# Fitting a minibinder to aminodeoxychorismate lyase

How do you grip a surface where acids, bases and nonpolar patches lie side by side? This site on aminodeoxychorismate lyase, built largely from loops and strands, poses that problem to a 74-residue minibinder: a side chain that suits one neighbour may repel the next. All structures and shifts in binding described here come from computation, not measurement.

Target sequence: MIIFVNGQYVNAKHAVISPYDHGYLYGLGVFETFRIYEGHPFLFNDHYNRLNRAVRELNISWSMSKEEVLAVLEELLERNDLRNAYVRFNVSAGVGEIGLQTEEYTSPTTIVFIKSLPVQDEVIEKTGVILKQTRNTPEGMFRLKSHHYLNNILGKREIGADPDQEGIFLTKEGHVAEGIVSNVFFVKDRRLCTPSLETGILNGITREFVLCMAETYGIQSNVGLFTEDDLFTSEEVFVTNSIQEIVPIKQIGDVVYKGKQGEITSFLAQEYKVYRKTLWKNDELKGMNTLGSAKHQV

Starting binder: SSGRKLNRKEQLIEAAGKAGKFIRENPDATHDESLDKVRQLLKESEKKHGNVRFTEKDAEDLWMLVLREVLDDQ

Co-folded model of the target and the binder:
């Protein structure tokens, strides 16, 4: 597999980083993951903008334009003979000296991974598990999609290798937070509910997209603080991320949900498929009618 | 464990773990090679336990689920 490392296209098994990279030494790195569907990087503009905000928060001077990033993606698709892919776009602080640094990082490490990921139209359900491990509090005002994955790994270890399970974090205060690598939604009282960002969750690009779809289609939403009881008394539960798309939850403990038969869940999952080959940013939906306008890409 | 018969779900979980390990350790493996590994793991599980038969659809579904889980990121 060919990957991009700091301006070079290299075989992944020969790629190296310096032991003095502060992404390694101090965990100072952020990333975006997204899918390419038939050559189209879904919601690329939203991912690019979130990445830029995150690198600024780490005081990293990263300066690749959208055009430069898109050129890298096209080259990676060509060199690996791919049309449908997973991408991990990673920016870290780069080489420094041992010790905490307050100065701007001016030589960041950019690494772009690509993997083949076929498009699948069948909706796959999971079972939810409320984790004993709680979701930690972000260091700043907003959670970054950063290299700090110890909390996620500890949560993943509770459910093990079972691919049918999704772990769900609570905050230490007992509020529903997010999945291990996903955001959580549920339908209660005919409203689409999701935890507020004040719970310290990642504001997922797919989470924003789902909320934009709900607004566009007149589905009432409720963003707030929720308890396990709110989750257990809901009719539909699903999780979201840019890789799994929309994943219905069929059961949590003894509570059974509608799963992929849920009216709101199935509608949103179907509409996701309509847009995944064409949208660059979620707010393109604000300029469309409910049937979608065919000429609004780019 | 290795000493007792596993039920269907336990067999799928064990196969998923081994398939996930194979995919992570063999990043240059094609999808066909990875799917063949899943077929092999399910056949070995059938022979070892003798209480479940897995179909080609079972192999394809497990392979896709494992691939997405290995790549799964928020």
């Amino acid at each position: 597999m060919i990957i991009f490392v700091n301006g070079q296209y290299v075989n992944a098994k020969h790629a190296v980083i310096s032991p003095y990279d502060h992404g390694y030494l101090y965990g100072l790195g952020v990333f975006e993951t997204f899918r390419i569907y038939e050559g189209h990087p879904f919601l690329f503009n939203d991912h690019y903008n979130r990445l830029n905000r995150a690198v600024r928060e780490l005081n990293i001077s990263w300066s690749m334009s959208k055009e430069e990033v898109l050129a890298v993606l096209e080259e990676l698709l060509e060199r690996n003979d791919l049309r449908n892919a997973y991408v991990r776009f990673n920016v870290s602080a780069g080489v420094g000296e041992i010790g905490l640094q307050t100065e701007e990082y001016t030589s960041p490490t950019t690494i772009v991974f690509i993997k083949s990921l076929p498009v699948q139209d069948e909706v796959i359900e999971k079972t939810g598990v409320i984790l004993k491990q709680t979701r930690n509090t972000p260091e700043g005002m907003f959670r970054l999609k950063s290299h700090h994955y110890l909390n996620n790994i500890l949560g993943k270890r509770e459910i093990g290798a079972d691919p049918d399970q999704e772990g769900i974090f609570l905050t230490k205060e007992g509020h529903v937070a997010e999945g291990i690598v996903s955001n959580v939604f549920f339908v209660k009282d005919r409203r689409l509910c999701t935890p507020s960002l004040e719970t310290g969750i990642l504001n997922g690009i797919t989470r924003e997209f789902v909320l934009c779809m709900a607004e566009t289609y007149g589905i009432q939403s409720n963003v707030g603080l929720f308890t396990e009881d709110d989750l257990f008394t809901s009719e539909e539960v699903f999780v979201t991320n840019s890789i799994q798309e929309i994943v219905p939850i069929k059961q949590i403990g003894d509570v059974v949900y509608k799963g992929k038969q849920g009216e709101i869940t199935s509608f949103l999952a179907q509409e996701y498929k309509v847009y995944r080959k064409t949208l660059w940013k979620n707010d393109e939906l604000k300029g469309m009618n409910t049937l979608g306008s065919a000429k609004h890409q780019v | 464990s290795s000493g007792r018969k596993l039920n269907r779900k336990e067999q799928l979980i064990e196969a998923a773990g081994k398939a996930g390990k194979f995919i992570r350790e063999n990043p240059d493996a094609t999808h066909d090679e990875s799917l063949d590994k899943v077929r092999q793991l399910l056949k070995e599980s059938e022979k070892k336990h003798g209480n479940v038969r897995f179909t080609e659809k079972d192999a394809e579904d497990l392979w896709m689920l494992v691939l997405r889980e290995v790549l799964d990121d928020q």

The binder makes most of its contacts through helix 3 and the tail that follows it, residues 72 to 74. Each mutant is made from the best design so far and compared with it.

## Helix 3 and the tail

Binder Leu65, on helix 3, rests against target Pro163. In the tail, Asp72 touches target Val181 and hydrogen-bonds to target Asn241 and Gln244, but lies near the target's negative Glu166. Is binding gained or reduced with p.Leu65Asn/p.Asp72Ser?

Gained, the prediction says, and both changes are carried forward. Asn65 still meets target Pro163, Ser72 keeps the contact with target Val181 and the bond to Gln244, and binder Glu69 replaces Arg68 in bonding to that glutamine's side chain. Relief of charge repulsion is a plausible reason, though neither change is tested alone.

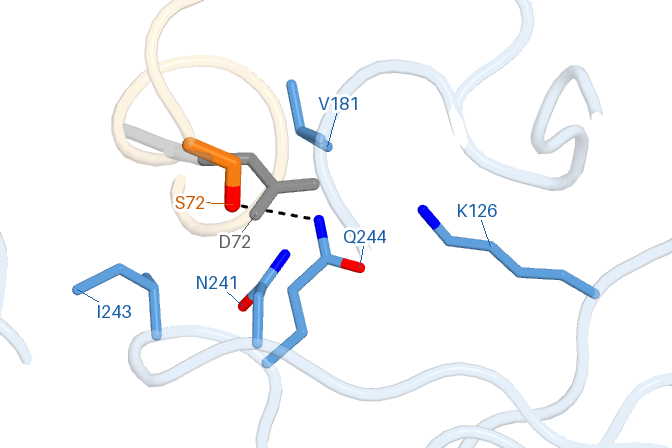
The p.Asp72Ser change, with the old side chain gray, the new one orange, and target residues including Val181, Asn241 and Gln244 blue. Here and below, any dashes link polar atoms that lie close in one sampled model; the description keeps to bonds found in a majority of the models.

Binder Asn65 now lies on target Pro163, and the terminal Gln74 touches target Val181. Is p.Asn65Leu/p.Gln74Asp good or bad for binding?

Bad, as modelled. Leu65 meets the same proline, while Asp74 forms a salt bridge with target Lys145 and backbone hydrogen bonds with target Lys145 and Tyr149. These attractive-looking contacts do not explain the loss.

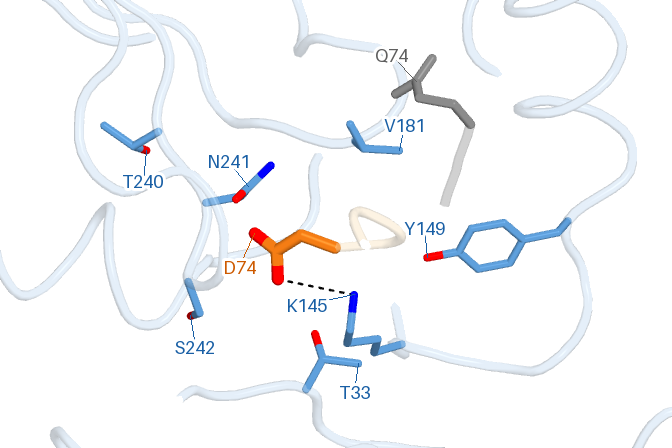
The p.Gln74Asp change near target Lys145, Tyr149 and Val181, with the old binder laid onto the new pose.

Binder Ala16, on helix 1, and Glu69, on helix 3, both touch target Pro163. Glu69 also forms salt bridges with target Lys126 and Lys156. How does binding shift, if at all, with p.Ala16Leu/p.Glu69Gln?

Predicted binding shifts downward. Leu16 stays on the proline, and Gln69 hydrogen-bonds to target Lys126 and Gln244, but the salt bridges are gone. A neutral amide is probably a poorer partner for the lysines, although the added bulk at 16 may also matter.

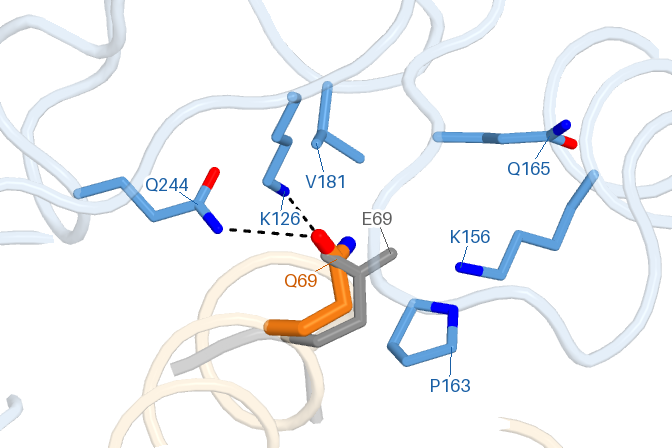
The p.Glu69Gln change beside target Lys126, Lys156 and Gln244.

On helix 3, binder Asp61 sits near a like charge, target Glu122. So does Arg68, near target Arg35, while it lies against target Gln244 and bonds to its backbone. Does p.Asp61Thr/p.Arg68Asp undermine what the best design so far does well?

Yes, it is predicted to undermine binding. Thr61 only grazes target Ile124. Asp68 still touches target Gln244 but loses the backbone bond, and binder His31 lets go of target Ser116. Arginine's reach may be worth more than the repulsion it brings.

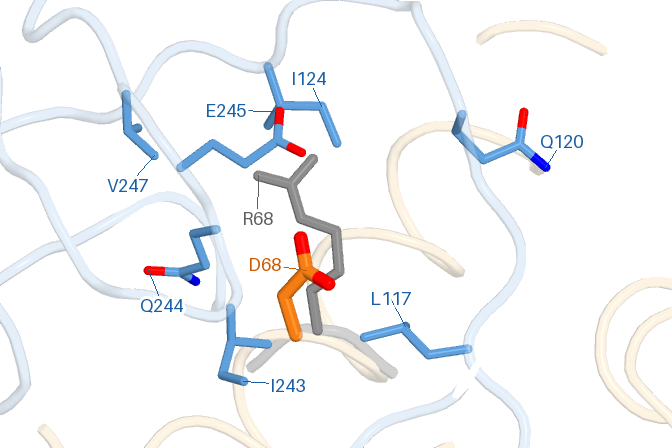
The p.Arg68Asp change with target Ile124, Gln244 and Glu245.

Binder Met64, on helix 3, covers target Pro118 and Gln120. In the tail, Asp73 nestles against target Phe31 and Tyr149 and pairs with target Arg88. What is the impact of p.Met64Gln/p.Asp73Leu on binding strength?

Computed binding strength decreases. Gln64 retains only target Gln120, while Leu73 lies against target Lys156 instead of the aspartate's partners. Losing a salt bridge and losing nonpolar cover on the proline could each contribute.

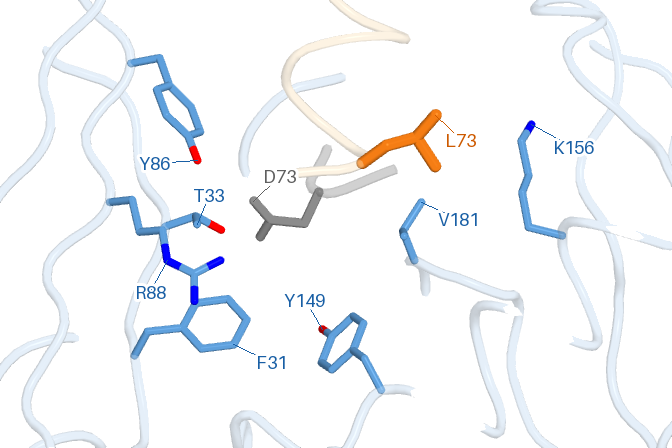
The p.Asp73Leu change among target Phe31, Arg88, Tyr149 and Lys156.

Return to binder Glu69, which reaches target Lys126, Lys156, Pro163 and Gln244. What does p.Glu69Asp do to binding?

Nothing notable: predicted binding holds steady, and Glu69 stays. The shorter Asp69 keeps the salt bridge to target Lys156 and the contact with Pro163, giving up the others. This suggests that negative charge matters more here than exact length.

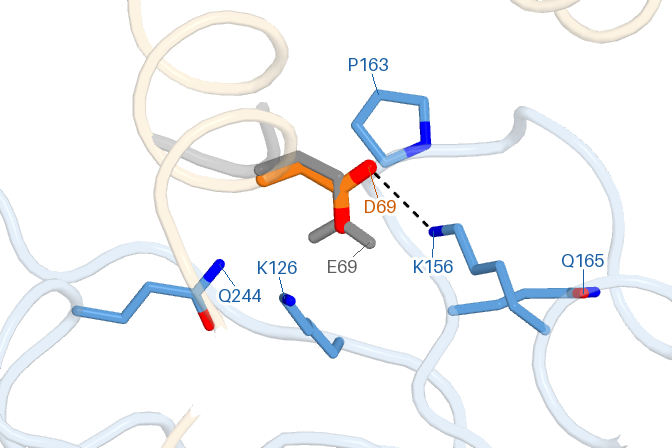
The p.Glu69Asp change with target Lys126, Lys156 and Pro163.

## Helix 1, helix 3 and the tail

Binder Lys9, on helix 1, forms salt bridges with target Asp162 and Asp164, while Gln74 touches target Val181. Is binding gained or reduced with p.Lys9Ile/p.Gln74Arg?

Reduced, by prediction. Ile9 finds no lasting partner, and Arg74 merely brushes target Phe31 and Thr33. Isoleucine cannot pair with the acidic loop, and arginine may fit poorly in a region that already holds basic residues.

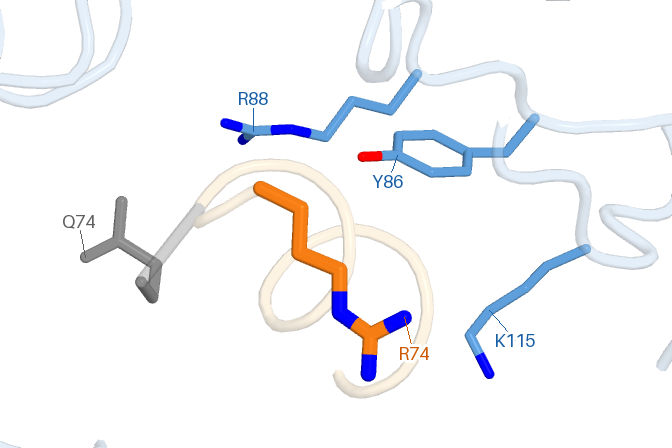
The p.Gln74Arg change with target Tyr86, Arg88 and Lys115, the old binder overlaid on the new pose.

Toward opposite ends of helix 3, binder Lys57 pairs with target Glu122, and Leu71 sits against target Tyr86, Lys115 and Leu117. Is p.Lys57Tyr/p.Leu71Val good or bad for binding?

Very bad, according to the prediction. The mutant cannot be placed reliably on the target, so its contacts are unknown. Removing a salt bridge and shortening a nonpolar side chain might loosen both ends of the helix at once.

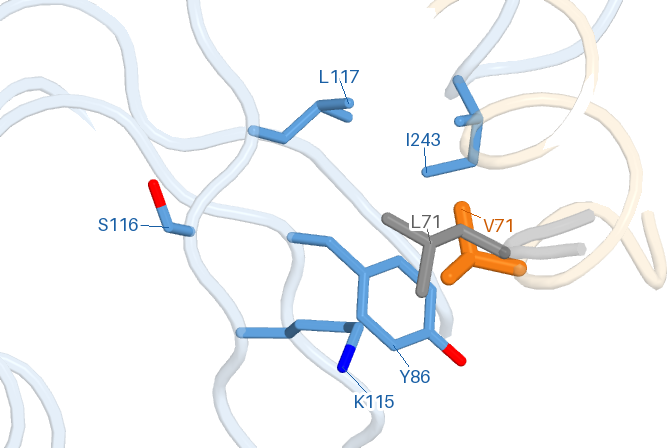
The p.Leu71Val change with target Tyr86, Lys115 and Leu117.

Now pair the same change at binder Leu71 with one at Lys9, the partner of target Asp162 and Asp164. How does binding shift, if at all, with p.Lys9Arg/p.Leu71Val?

It shifts downward in the model. Arg9 bridges only to target Asp162, and Val71 keeps target Tyr86 and Lys115 but falls short of Leu117. Both valine mutants lose ground, consistent with a need for leucine's reach. The steeper fall with Tyr57 hints that Lys57 matters too, though no change is isolated.

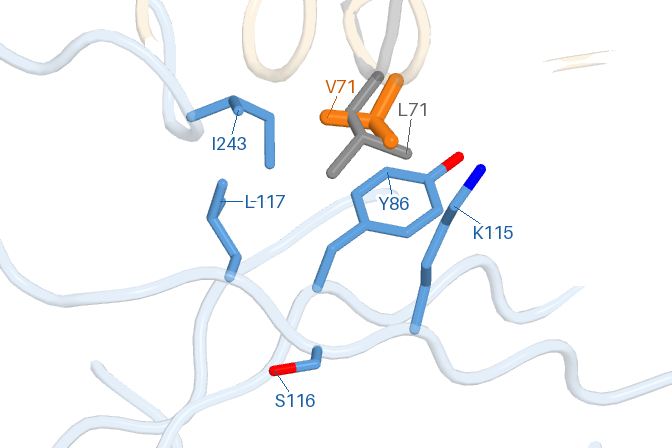
The p.Leu71Val change beside target Tyr86, Lys115, Leu117 and Ile243.

Binder Asn65 touches target Pro163, and Arg68 bonds to the backbone of target Gln244, close to target Arg35. Does p.Asn65Gly/p.Arg68Glu undermine the best design so far?

Yes, predicted binding suffers. Glu68 gains a salt bridge with target Arg35 but leaves Gln244, and Gly65 hardly reaches the proline. Both acids tried at 68 forfeit the backbone bond, which may be the shared cost. Glycine also tends to destabilize helices.

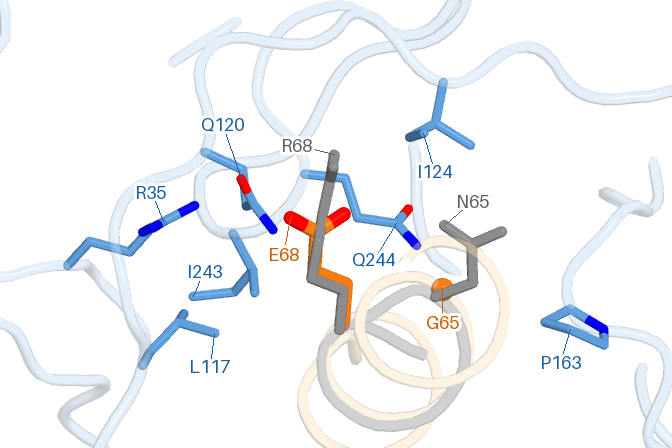
The p.Asn65Gly/p.Arg68Glu changes with target Arg35, Pro163 and Gln244.

Binder Glu69 pairs with target Lys126 and Lys156, and binder Asp73 with target Arg88. What impact does p.Glu69Ser/p.Asp73Ala have on binding strength?

It is expected to decrease. Ser69 makes only glancing contacts, Ala73 has a backbone hydrogen bond with target Thr33, and binder Lys9 loses its salt bridges as well. The likeliest reading is that the target's basic residues favor acidic partners.

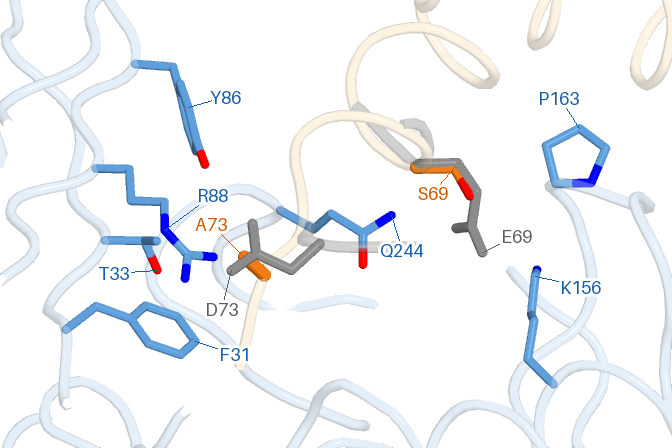
The p.Glu69Ser/p.Asp73Ala changes with target Thr33, Arg88 and Lys156.

## Around the target's prolines

Binder Met64 lies across target Pro118 and Gln120. What does p.Met64Phe do to binding?

Modelled binding stays about level, so Met64 is retained. Phe64 covers the same residues, suggesting that either a flexible nonpolar chain or an aromatic ring can serve here.

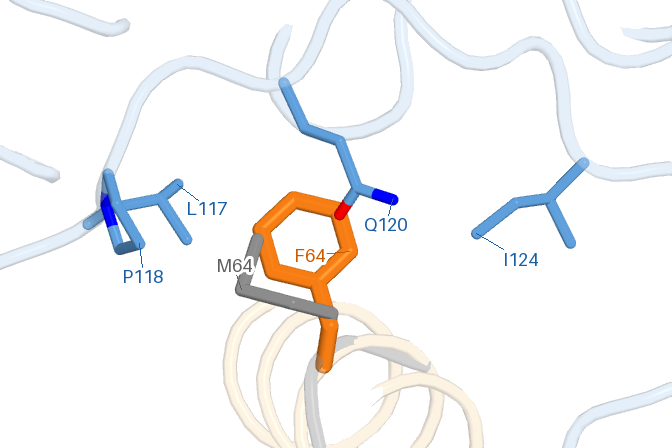
The p.Met64Phe change beside target Pro118 and Gln120.

Binder Asn65 rests on Pro163, in one of the target's loops. Is binding gained or reduced with p.Asn65Lys?

A gain is predicted, and Lys65 joins the best design so far. It keeps the proline contact, reaches target Ile124 and forms a salt bridge with target Asp164. This change stands alone, so it earns the credit. Lysine probably suits the spot because its hydrocarbon stem can lie on nonpolar surface while its tip meets the acid.

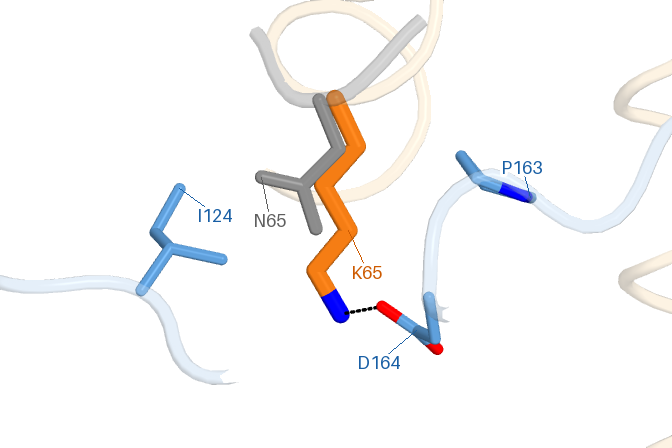
The p.Asn65Lys change with target Ile124, Pro163 and Asp164.

On helix 2, binder His31 hydrogen-bonds to the side chain and backbone of target Ser116 and touches target Pro118. Binder Ser34 has no persistent contact. Is p.His31Asn/p.Ser34Glu good or bad for binding?

Good, as computed, and both changes are kept. Asn31 preserves the side-chain bond and the proline contact, while Glu34 forms a salt bridge with target Lys115. Binder Trp63 and Leu67 pick up contacts with target Pro118 and Lys115 respectively, though binder Asp28 parts from target Lys13. The new charge pair is a likely contributor, but its effect cannot be separated from that of Asn31.

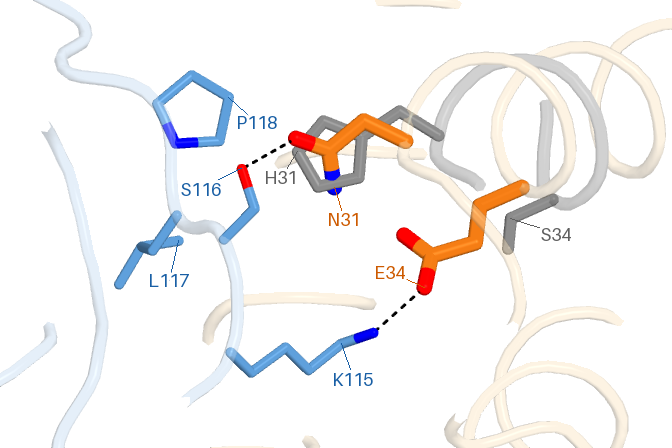
The p.His31Asn/p.Ser34Glu changes with target Lys115, Ser116 and Pro118.

Binder Trp63, on helix 3, leans on target Pro118. How does binding shift, if at all, with p.Trp63Tyr?

It shows no appreciable shift in the prediction, and Trp63 remains. Tyr63 makes no stable contact and binder Met64 slips off the proline, while binder Asp28 regains target Lys13 and Asn31 bonds to the backbone of target Ser116. These may offset one another, or the tryptophan contact may be worth little.

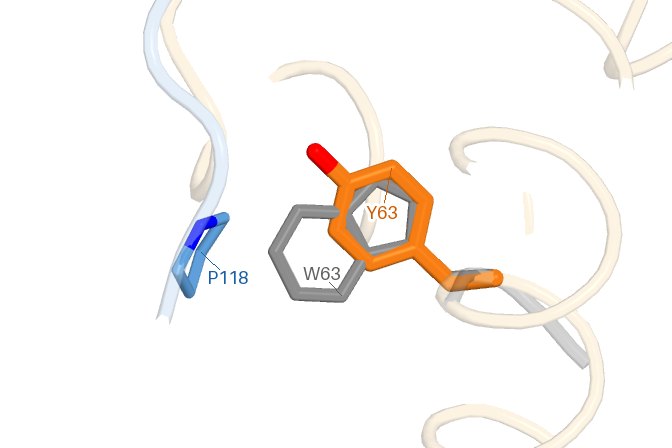
The p.Trp63Tyr change with target Pro118.

## The binder's C-terminus

In the best design so far, binder Gln74 touches target Val181, Ser182 and Leu202. It hydrogen-bonds to target Glu178 and the backbone of Ser182, and through its own backbone to target Lys145. Does p.Gln74Asp undermine what this design does well?

No, predicted binding keeps pace, and Gln74 stays. Asp74 keeps the backbone bond to target Lys145 and trades the rest for a salbridge to that lysine and contact with target Asn241. The earlier loss with p.Asn65Leu/p.Gln74Asp may therefore owe more to Leu65, although the surrounding design differs.

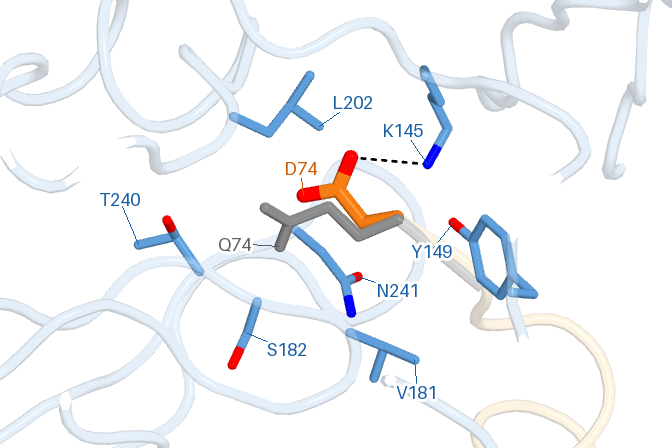
The p.Gln74Asp change among target Lys145, Val181, Ser182 and Asn241.

## The whole interface

The best design overall carries p.His31Asn/p.Ser34Glu/p.Leu65Lys/p.Asp72Ser relative to the start. It is predicted to bind far better, with a confidently modelled interface.

Its sequence: SSGRKLNRKEQLIEAAGKAGKFIRENPDATNDEELDKVRQLLKESEKKHGNVRFTEKDAEDLWMKVLREVLSDQ

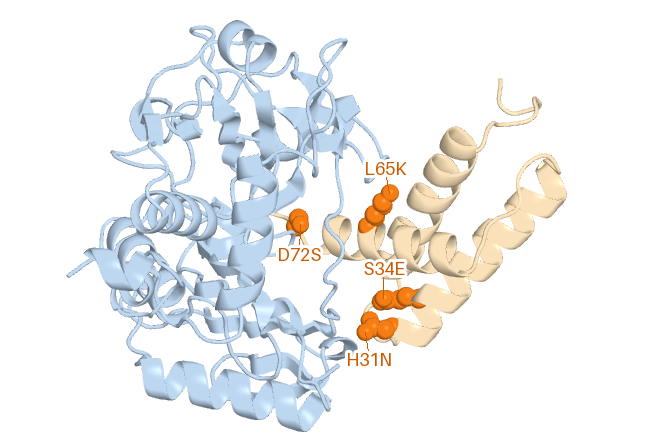
The whole final complex, with the target pale blue, the binder pale orange and the side chains that differ from the start as orange spheres.

What does this target want from a binder? The predictions favor charges matched to their local partners. The clearest case is lysine at 65, spanning target Pro163 and Asp164. Paired changes also support acids at 69 and 73, facing target Lys156 and Arg88, and lysines at 9 and 57. On helix 2 they favor Glu34, facing target Lys115, together with Asn31, and in the tail a small neutral serine at 72.

The predictions also favor reach, with arginine at 68 extending to the backbone of target Gln244 and leucine at 71 to target Leu117. There is latitude for methionine or phenylalanine at 64, tryptophan or tyrosine at 63, either acid at 69, and glutamine or aspartate at 74.

The mutants that fare worse, all of them paired changes, argue against neutralizing 69 or 73, shortening 71, or placing an acid at 68, glycine at 65 or arginine at 74. They also show that a new salt bridge does not ensure better predicted binding, so weigh it against what the old side chain provides.